The target was a Hfq-related domain-containing protein from Cyanophyceae.

Target sequence: MATTDFNTSLPSIRQVQTWIKQKPTVEFKLVTGDLIIGQVFWQDHNCVCIVDSNNEQIIVWKLAIVYMKSRSEAVLERGLIPREASVEVANID

Starting binder: SLSIAEQAEFFVDMAEQQIERARFVLRNGVSEQQVQSIRSMLQELQRQLQRLRREVRGGDREALRLIRQLRRAIAELRREFERLERALAQ

Structure prediction before any mutation:
Amino acid sequence: MATTDFNTSLPSIRQVQTWIKQKPTVEFKLVTGDLIIGQVFWQDHNCVCIVDSNNEQIIVWKLAIVYMKSRSEAVLERGLIPREASVEVANID
Amino acid sequence: SLSIAEQAEFFVDMAEQQIERARFVLRNGVSEQQVQSIRSMLQELQRQLQRLRREVRGGDREALRLIRQLRRAIAELRREFERLERALAQ
């Protein structure tokens, strides 16, 4: 277990790092009621940076986030192609 | 909980993402806030490298490989960070 300032045991921190790598469209709902939609660019100890559809950077304080989620790409949203496996199951029968 | 190898891989990915960020900031305008944020992340990565080196077992070849990869990524990030510091100083 990491005991430093950046806690890798937190699933939220790991999820954001995955999104920075994979660049899906994500939603961040803020305590203000605002919904921020875009791709995650970077994070630090306190903030997440999201680039929206206008290519504008929005730096969000993590403490202001109520929830976050990814939007499936069109293939999964259409439901026409079976999702046979998650990442964990793709290599296991 | 994550194994030492899994932790090392996480920090490699983080370092690589911070390198991409640093290069973007250099191209699009350097601010003191961005430099301070990247410095903090560089310092965190250095602390984690030191911890992982202390904790890895000598027979864990995958973890040792990833720790070496992390050290190289941190060196690259440090070079980009030094460019950011110079750009901020103008």
């Amino acid at each position: 277990m990491a005991t430093t300032d950046f806690n890798t045991s937190l699933p939220s921190i790991r999820q954001v790092q995955t999104w920075i790598k994979q660049k899906p469209t994500v939603e961040f709902k803020l305590v203000t009621g605002d919904l921020i939609i875009g791709q995650v660019f970077w994070q630090d100890h306190n903030c997440v940076c999201i680039v929206d559809s206008n290519n504008e950077q929005i730096i969000v304080w993590k403490l202001a986030i109520v929830y976050m989620k990814s939007r499936s790409e069109a293939v999964l949203e259409r439901g026409l192609i079976p999702r046979e496996a998650s990442v964990e199951v793709a290599n296991i029968d | 909980s994550l194994s030492i190898a899994e932790q090392a891989e996480f920090f490699v990915d983080m370092a690589e993402q911070q390198i991409e960020r640093a290069r973007f900031v250099l191209r699009n305008g350097v601010s003191e806030q961005q430099v301070q944020s990247i410095r903090s992340m560089l310092q965190e990565l250095q602390r984690q490298l030191q911890r992982l080196r202390r904790e890895v077992r000598g027979g864990d070849r995958e973890a040792l490989r990833l720790i070496r990869q992390l050290r190289r990524a941190i060196a690259e990030l440090r070079r980009e960070f030094e460019r950011l510091e110079r750009a901020l100083a103008q």

Every structure and outcome here came from computation rather than measurement.

Step 1 put p.Gln17Asp, p.Met41Gln and p.Glu44Ser into the binder. Its Gln17 had hydrogen-bonded to the target's own Gln17, while its Met41 and Glu44 lay against target Phe6. The variant's predicted affinity, set against the starting baseline, came out far behind. No reliable bound structure emerged, perhaps because the polar replacements covered the target's aromatic ring poorly.

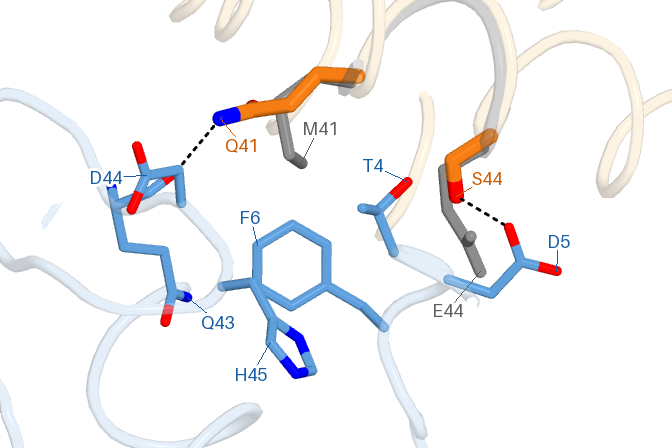
Binder mutations p.Glu44Ser and p.Met41Gln beside target Asp5, Phe6 and Asp44, with old side chains gray, new ones orange and target residues blue. The close-ups each come from a single predicted structure, whose polar contacts are dashed; the description keeps to bonds found in a majority of the models.

Step 2 combined p.Phe10Leu, p.Glu20Asp and p.Met41Phe. Binder Phe10 had nestled among target Phe6, Thr8, Arg14 and Gln17; the glutamate met target Phe41, and the methionine target Phe6 and Asp44. Relative to the baseline, predicted binding deteriorated sharply. The binder's placement became uncertain, possibly because both hydrophobic contacts changed shape.

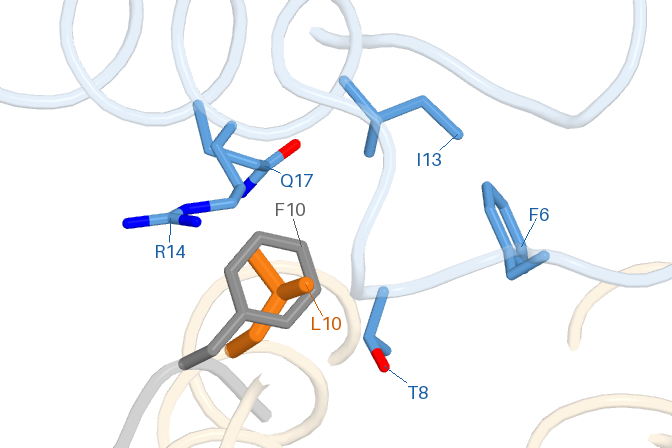
Mutation p.Phe10Leu among target Phe6, Thr8, Arg14 and Gln17.

Step 3 tried p.Gln7Glu, p.Arg21Ile and p.Gln34Met. Of these binder positions, only Arg21 had made a substantial contact, against target Trp42. The mutations made modelled binding much weaker. No dependable complex formed; since arginine can lie favorably along an aromatic ring, its loss was a plausible cause.

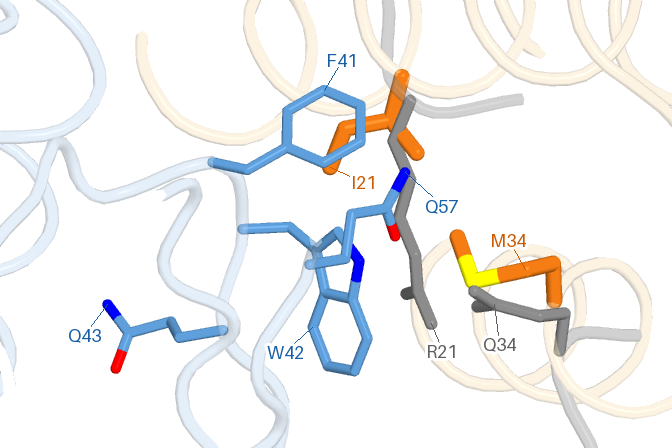
Mutations p.Arg21Ile and p.Gln34Met near target Trp42 and Gln57.

Step 4 introduced p.Phe10Glu, p.Phe24Trp and p.Glu44Tyr. Binder Phe10 and Glu44 had shared target Phe6, and binder Phe24 rested on target Phe41 and Gln57. These mutations were predicted to leave the binder holding far less tightly. Its position was unresolved, and putting a charge where a ring had packed may have been costly.

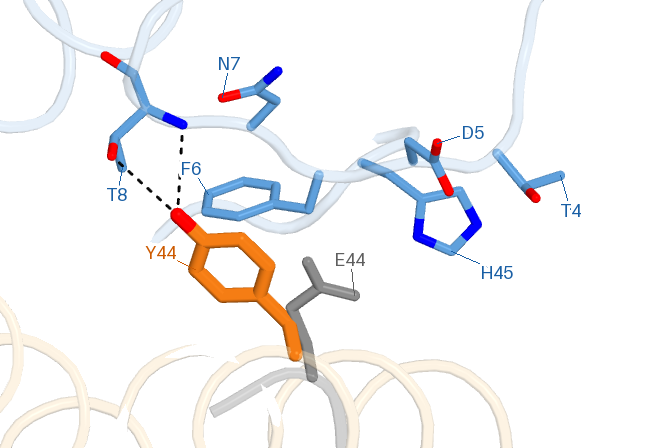
Mutation p.Glu44Tyr beside target Asp5, Phe6 and His45.

Step 5 brought p.Gln17Ser, p.Glu20Asp and p.Phe24Tyr to the first helix. The glutamine had contacted target Gln17 and Ile20, and the other two residues target Phe41. In brief, the prediction was much better, and this variant became the baseline. Serine kept the hydrogen bond to target Gln17, tyrosine kept the aromatic packing, and aspartate only grazed target Phe41.

Elsewhere, the backbone of binder Asp13 gained a hydrogen bond to target Gln17, binder Met14 reached target Gln43, and binder Arg21 formed a salt bridge with target Asp44. Shorter side chains may have let the helix settle closer, though no mutation could be credited alone.

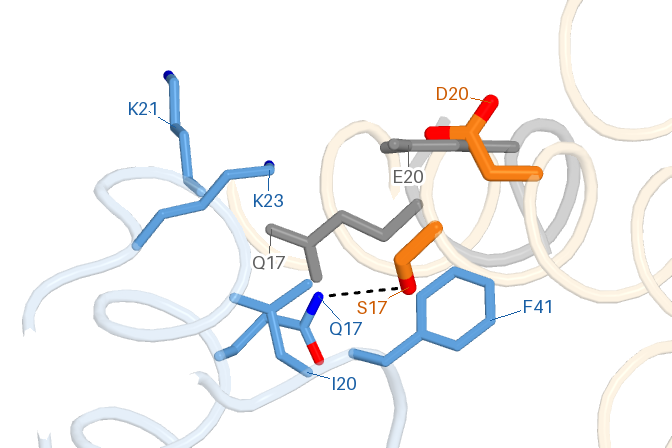
Mutations p.Gln17Ser and p.Glu20Asp facing target Gln17, Ile20 and Phe41.

Step 6 paired p.Gln34Leu with p.Glu44Ser. The glutamine had brushed target Trp42 and Ile59; the glutamate had packed against target Phe6 and hydrogen-bonded to its backbone. The takeaway was that predicted binding deteriorated. Serine bonded to target Asp5 instead, and binder Phe10 lost target Phe6. Removing a like charge near that aspartate apparently did not repay the lost contacts.

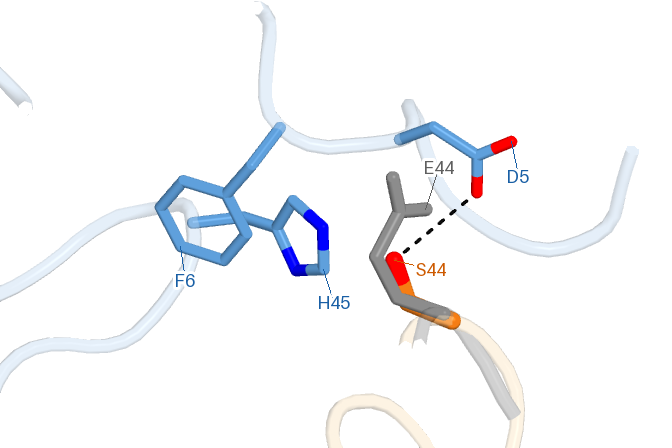
Mutation p.Glu44Ser beside target Asp5, Phe6 and His45.

Step 7 tested p.Arg21Leu and p.Ser40Asn. The arginine had engaged target Trp42 and Asp44, and the serine had hydrogen-bonded to target His45. Against the baseline, computed affinity came out far behind. No trustworthy pose remained, and leucine's inability to form the salt bridge may have contributed.

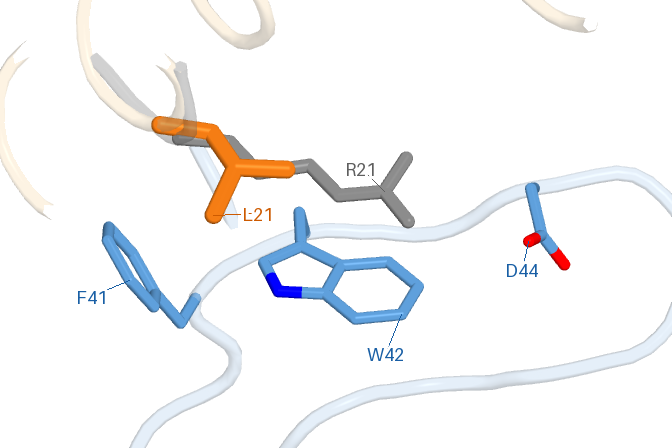
Mutation p.Arg21Leu near target Trp42 and Asp44.

Step 8 made p.Phe10Val and p.Ser17Val. The phenylalanine's contacts by then included target Ile13, and the serine had bonded to target Gln17. Relative to the baseline, expected binding fell steeply. The binder found no clear placement, plausibly because valine offered neither a ring's reach nor a hydroxyl.

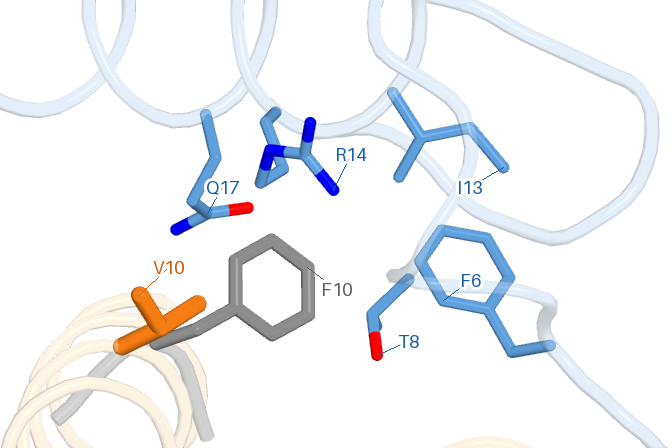
Mutation p.Phe10Val among target Phe6, Ile13 and Arg14.

Step 9 joined p.Gln18His and p.Glu44Leu, replacing residues hydrogen-bonded to the target backbone at Gln43 and Phe6, respectively. The pair made predicted binding far weaker. Histidine kept its bond, but leucine kept only packing, and binder Met14 and Ser17 lost target Gln17. The disturbance seemed to spread along the first helix.

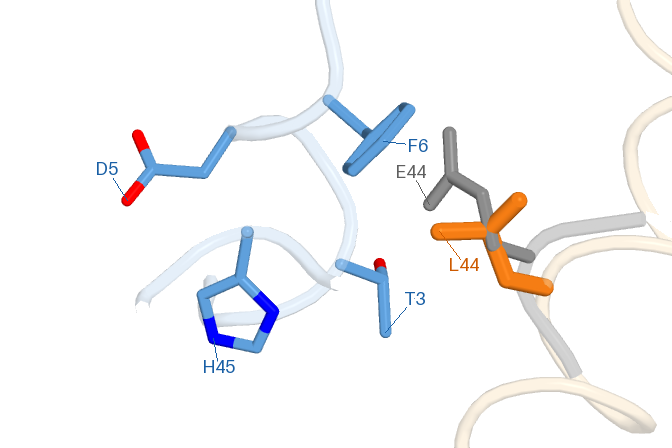
Mutation p.Glu44Leu beside target Asp5, Phe6 and His45.

Step 10 applied p.Met14Thr, p.Arg21Met and p.Glu44Met. Binder Met14 had touched target Phe6, Gln17 and Gln43, while the arginine and glutamate held target Asp44 and Phe6, respectively. As modelled, the binder was left gripping much less tightly. No convincing complex appeared, perhaps because methionine could replace neither polar link.

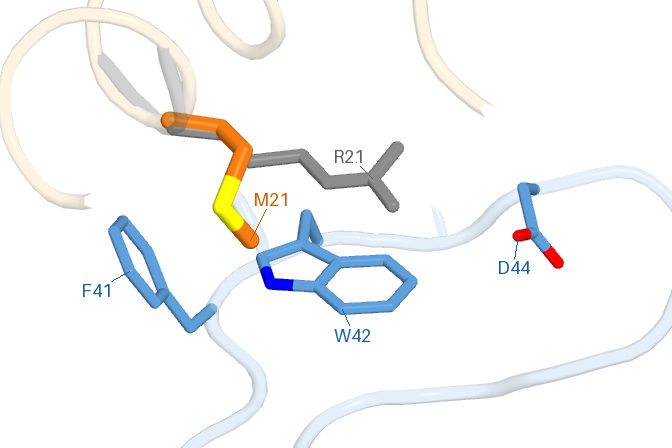
Mutation p.Arg21Met, laid onto the earlier design's pose, near target Trp42 and Asp44.

Step 11 used p.Leu2Val and p.Asp20Met. Binder Leu2, in a loop, had leaned on target Arg14, and the aspartate had skimmed target Phe41. In a word, the prediction was worse. Valine met target Ser9 instead, methionine added little contact, and binder Arg21 lost its salt bridge, which may explain the decline.

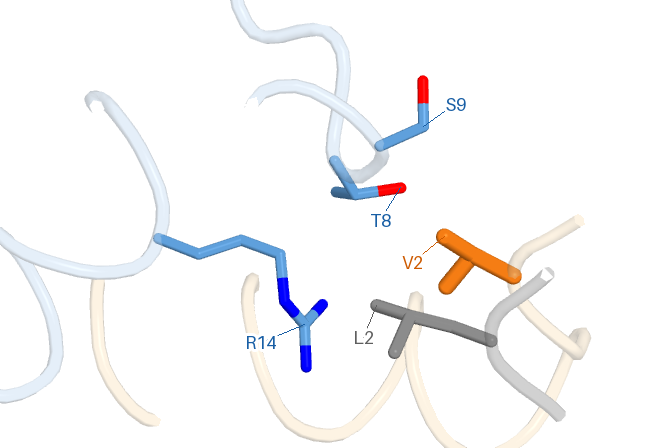
Mutation p.Leu2Val near target Thr8, Ser9 and Arg14.

Step 12 combined p.Phe10Glu, p.Asp13Gln and p.Arg21Lys. The ring had packed beside target Phe6, while the aspartate and arginine formed salt bridges with target Lys21 and Asp44, respectively. The takeaway was a severe loss of predicted binding. Without a reliable structure, and with other contacts altered too, lysine's adequacy as a substitute remained unknown.

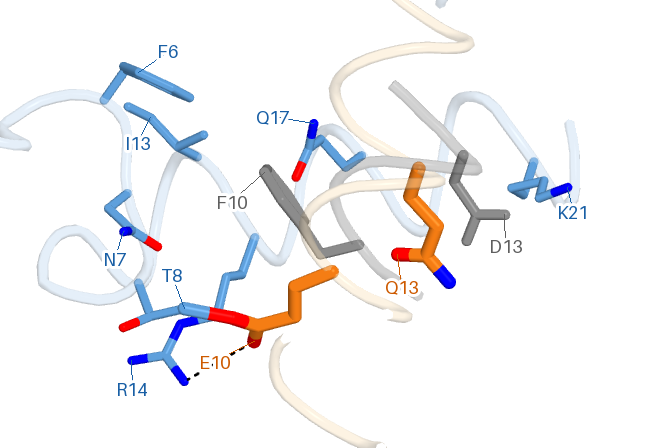
Mutations p.Phe10Glu and p.Asp13Gln facing target Phe6, Arg14 and Lys21.

Step 13 placed p.Gln34Ile, p.Ser40Thr and p.Met41His in the second helix. The glutamine had been peripheral, the serine bonded to target His45, and the methionine lay against target Phe6 and Asp44. Predicted affinity came out far behind the baseline. The pose was uncertain; histidine may have been too polar or rigid for the methionine's site.

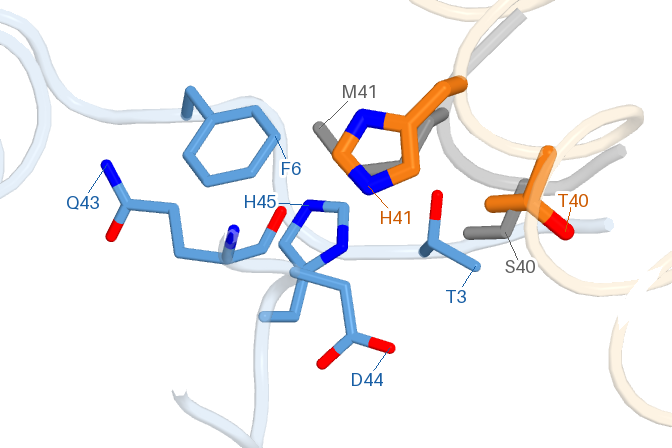
Mutations p.Met41His and p.Ser40Thr beside target Phe6, Asp44 and His45.

Step 14 tried p.Met14Gly, p.Asp20Ala and p.Glu44Ala. The methionine and glutamate had both packed against target Phe6, while the aspartate hardly reached target Phe41. Relative to the baseline, computed binding deteriorated. The small replacements made only glancing contacts, although binder Phe11 picked up target Phe6 and Asn7, perhaps compensating in part.

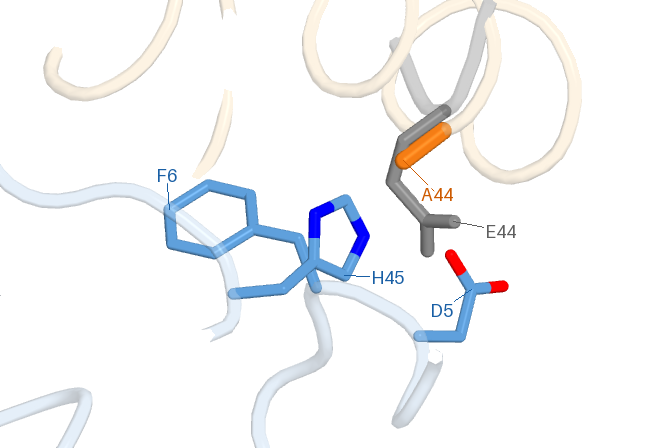
Mutation p.Glu44Ala near target Asp5, Phe6 and His45.

Step 15 introduced p.Phe10Trp and p.Phe11Tyr. Both rings had touched target Thr8, the first also reaching target Phe6, Ile13, Arg14 and Gln17. The mutations made predicted binding much weaker. The new rings kept the same partners, so the contacts did not explain the result.

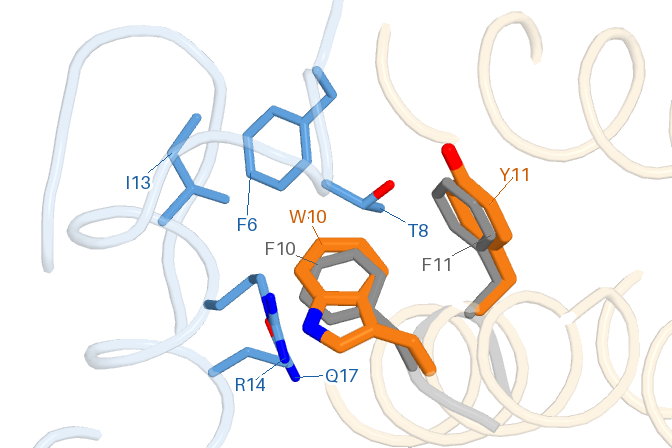
Mutations p.Phe10Trp and p.Phe11Tyr among target Phe6, Thr8 and Arg14.

Step 16 paired p.Met14Leu with p.Met41Ile. Both methionines had rested on target Phe6, from different helices. The pair was predicted to leave the binder holding more tightly, and it entered the baseline. Both replacements kept that contact, binder Asp13 added packing against target Gln17, and target His45 switched its hydrogen bond from binder Ser40 to binder Glu44. Branched side chains, less flexible than methionine, may have covered the ring at a lower cost in lost motion.

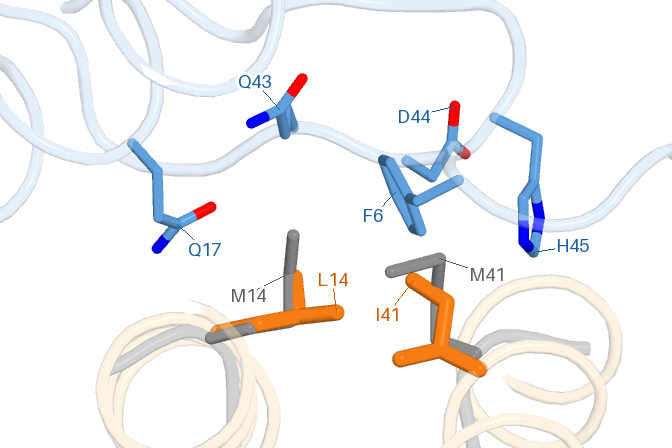
Mutations p.Met41Ile and p.Met14Leu around target Phe6, Gln17 and Asp44.

Step 17 tested p.Leu2Ser and p.Arg21Leu. Binder Leu2 had touched target Thr8 and Arg14, and the arginine target Trp42 and Asp44. Summed up, the prediction was far worse. No credible pose survived, as with every earlier replacement of this arginine, suggesting that its loss mattered.

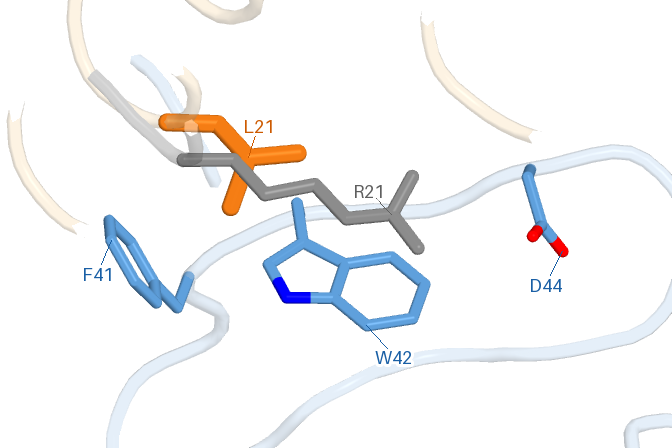
Mutation p.Arg21Leu beside target Phe41, Trp42 and Asp44.

Step 18 made p.Phe10Asp and p.Leu14Lys, where both old residues had packed against target Phe6 and Gln17. The takeaway was that modelled binding deteriorated greatly. Aspartate formed a salt bridge with target Arg14 and lysine touched target Thr8, apparently a poor exchange for the hydrophobic packing.

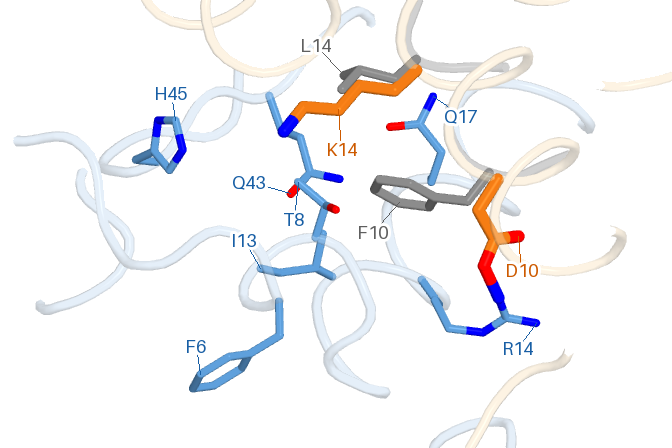
Mutations p.Phe10Asp and p.Leu14Lys near target Phe6, Thr8 and Arg14.

Step 19 combined p.Ser17Glu, p.Gln18His and p.Arg21Gly, at positions that had bonded to target Gln17, Gln43 and Asp44, respectively. Predicted affinity came out far behind the baseline. The binder could not be placed reliably; glutamate may have fitted poorly, while glycine removed the arginine's contacts and could have loosened the helix.

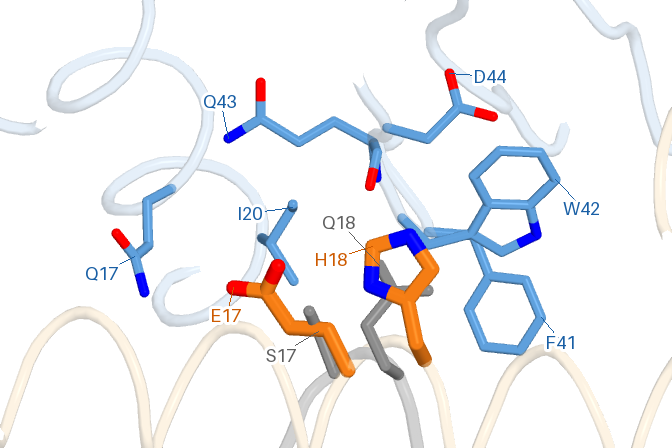
Mutations p.Ser17Glu and p.Gln18His facing target Gln17, Trp42 and Gln43.

The best design was that of step 16, carrying p.Met14Leu, p.Gln17Ser, p.Glu20Asp, p.Phe24Tyr and p.Met41Ile. It was predicted to bind far better than the start, with a confidently modelled interface.

Final binder: SLSIAEQAEFFVDLAESQIDRARYVLRNGVSEQQVQSIRSILQELQRQLQRLRREVRGGDREALRLIRQLRRAIAELRREFERLERALAQ

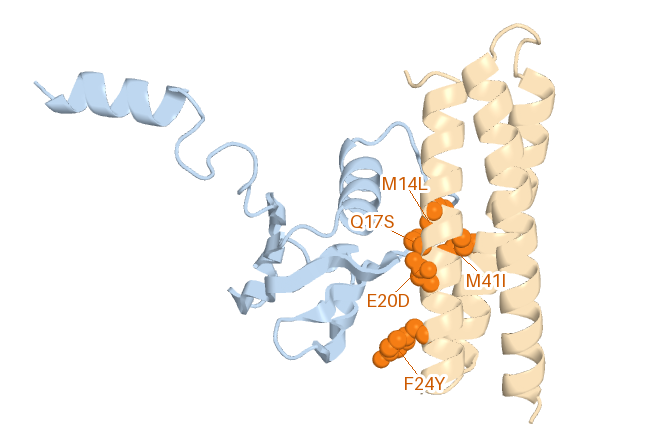
The final complex, with the target pale blue, the binder pale orange and the mutated side chains as orange spheres.

Because mutations always came in groups, the lessons for single positions remained inferences. The predictions favored hydrophobic cover for target Phe6, supplied by binder Phe10, Leu14 and Ile41. They also favored short polar residues at binder positions 17 and 20, together with Tyr24 against target Phe41. The preferred polar links joined binder Asp13 to target Lys21, binder Arg21 to target Asp44 beside Trp42, and binder Gln18 and Glu44 to the target backbone.

On the binder, the predictions argued against replacing Phe10, Arg21 or Glu44, against polar or tiny residues at position 14, against polar or aromatic ones at 41, and against acids or valine at 17. They favored keeping the packing intact over trading it for a new hydrogen bond or salt bridge.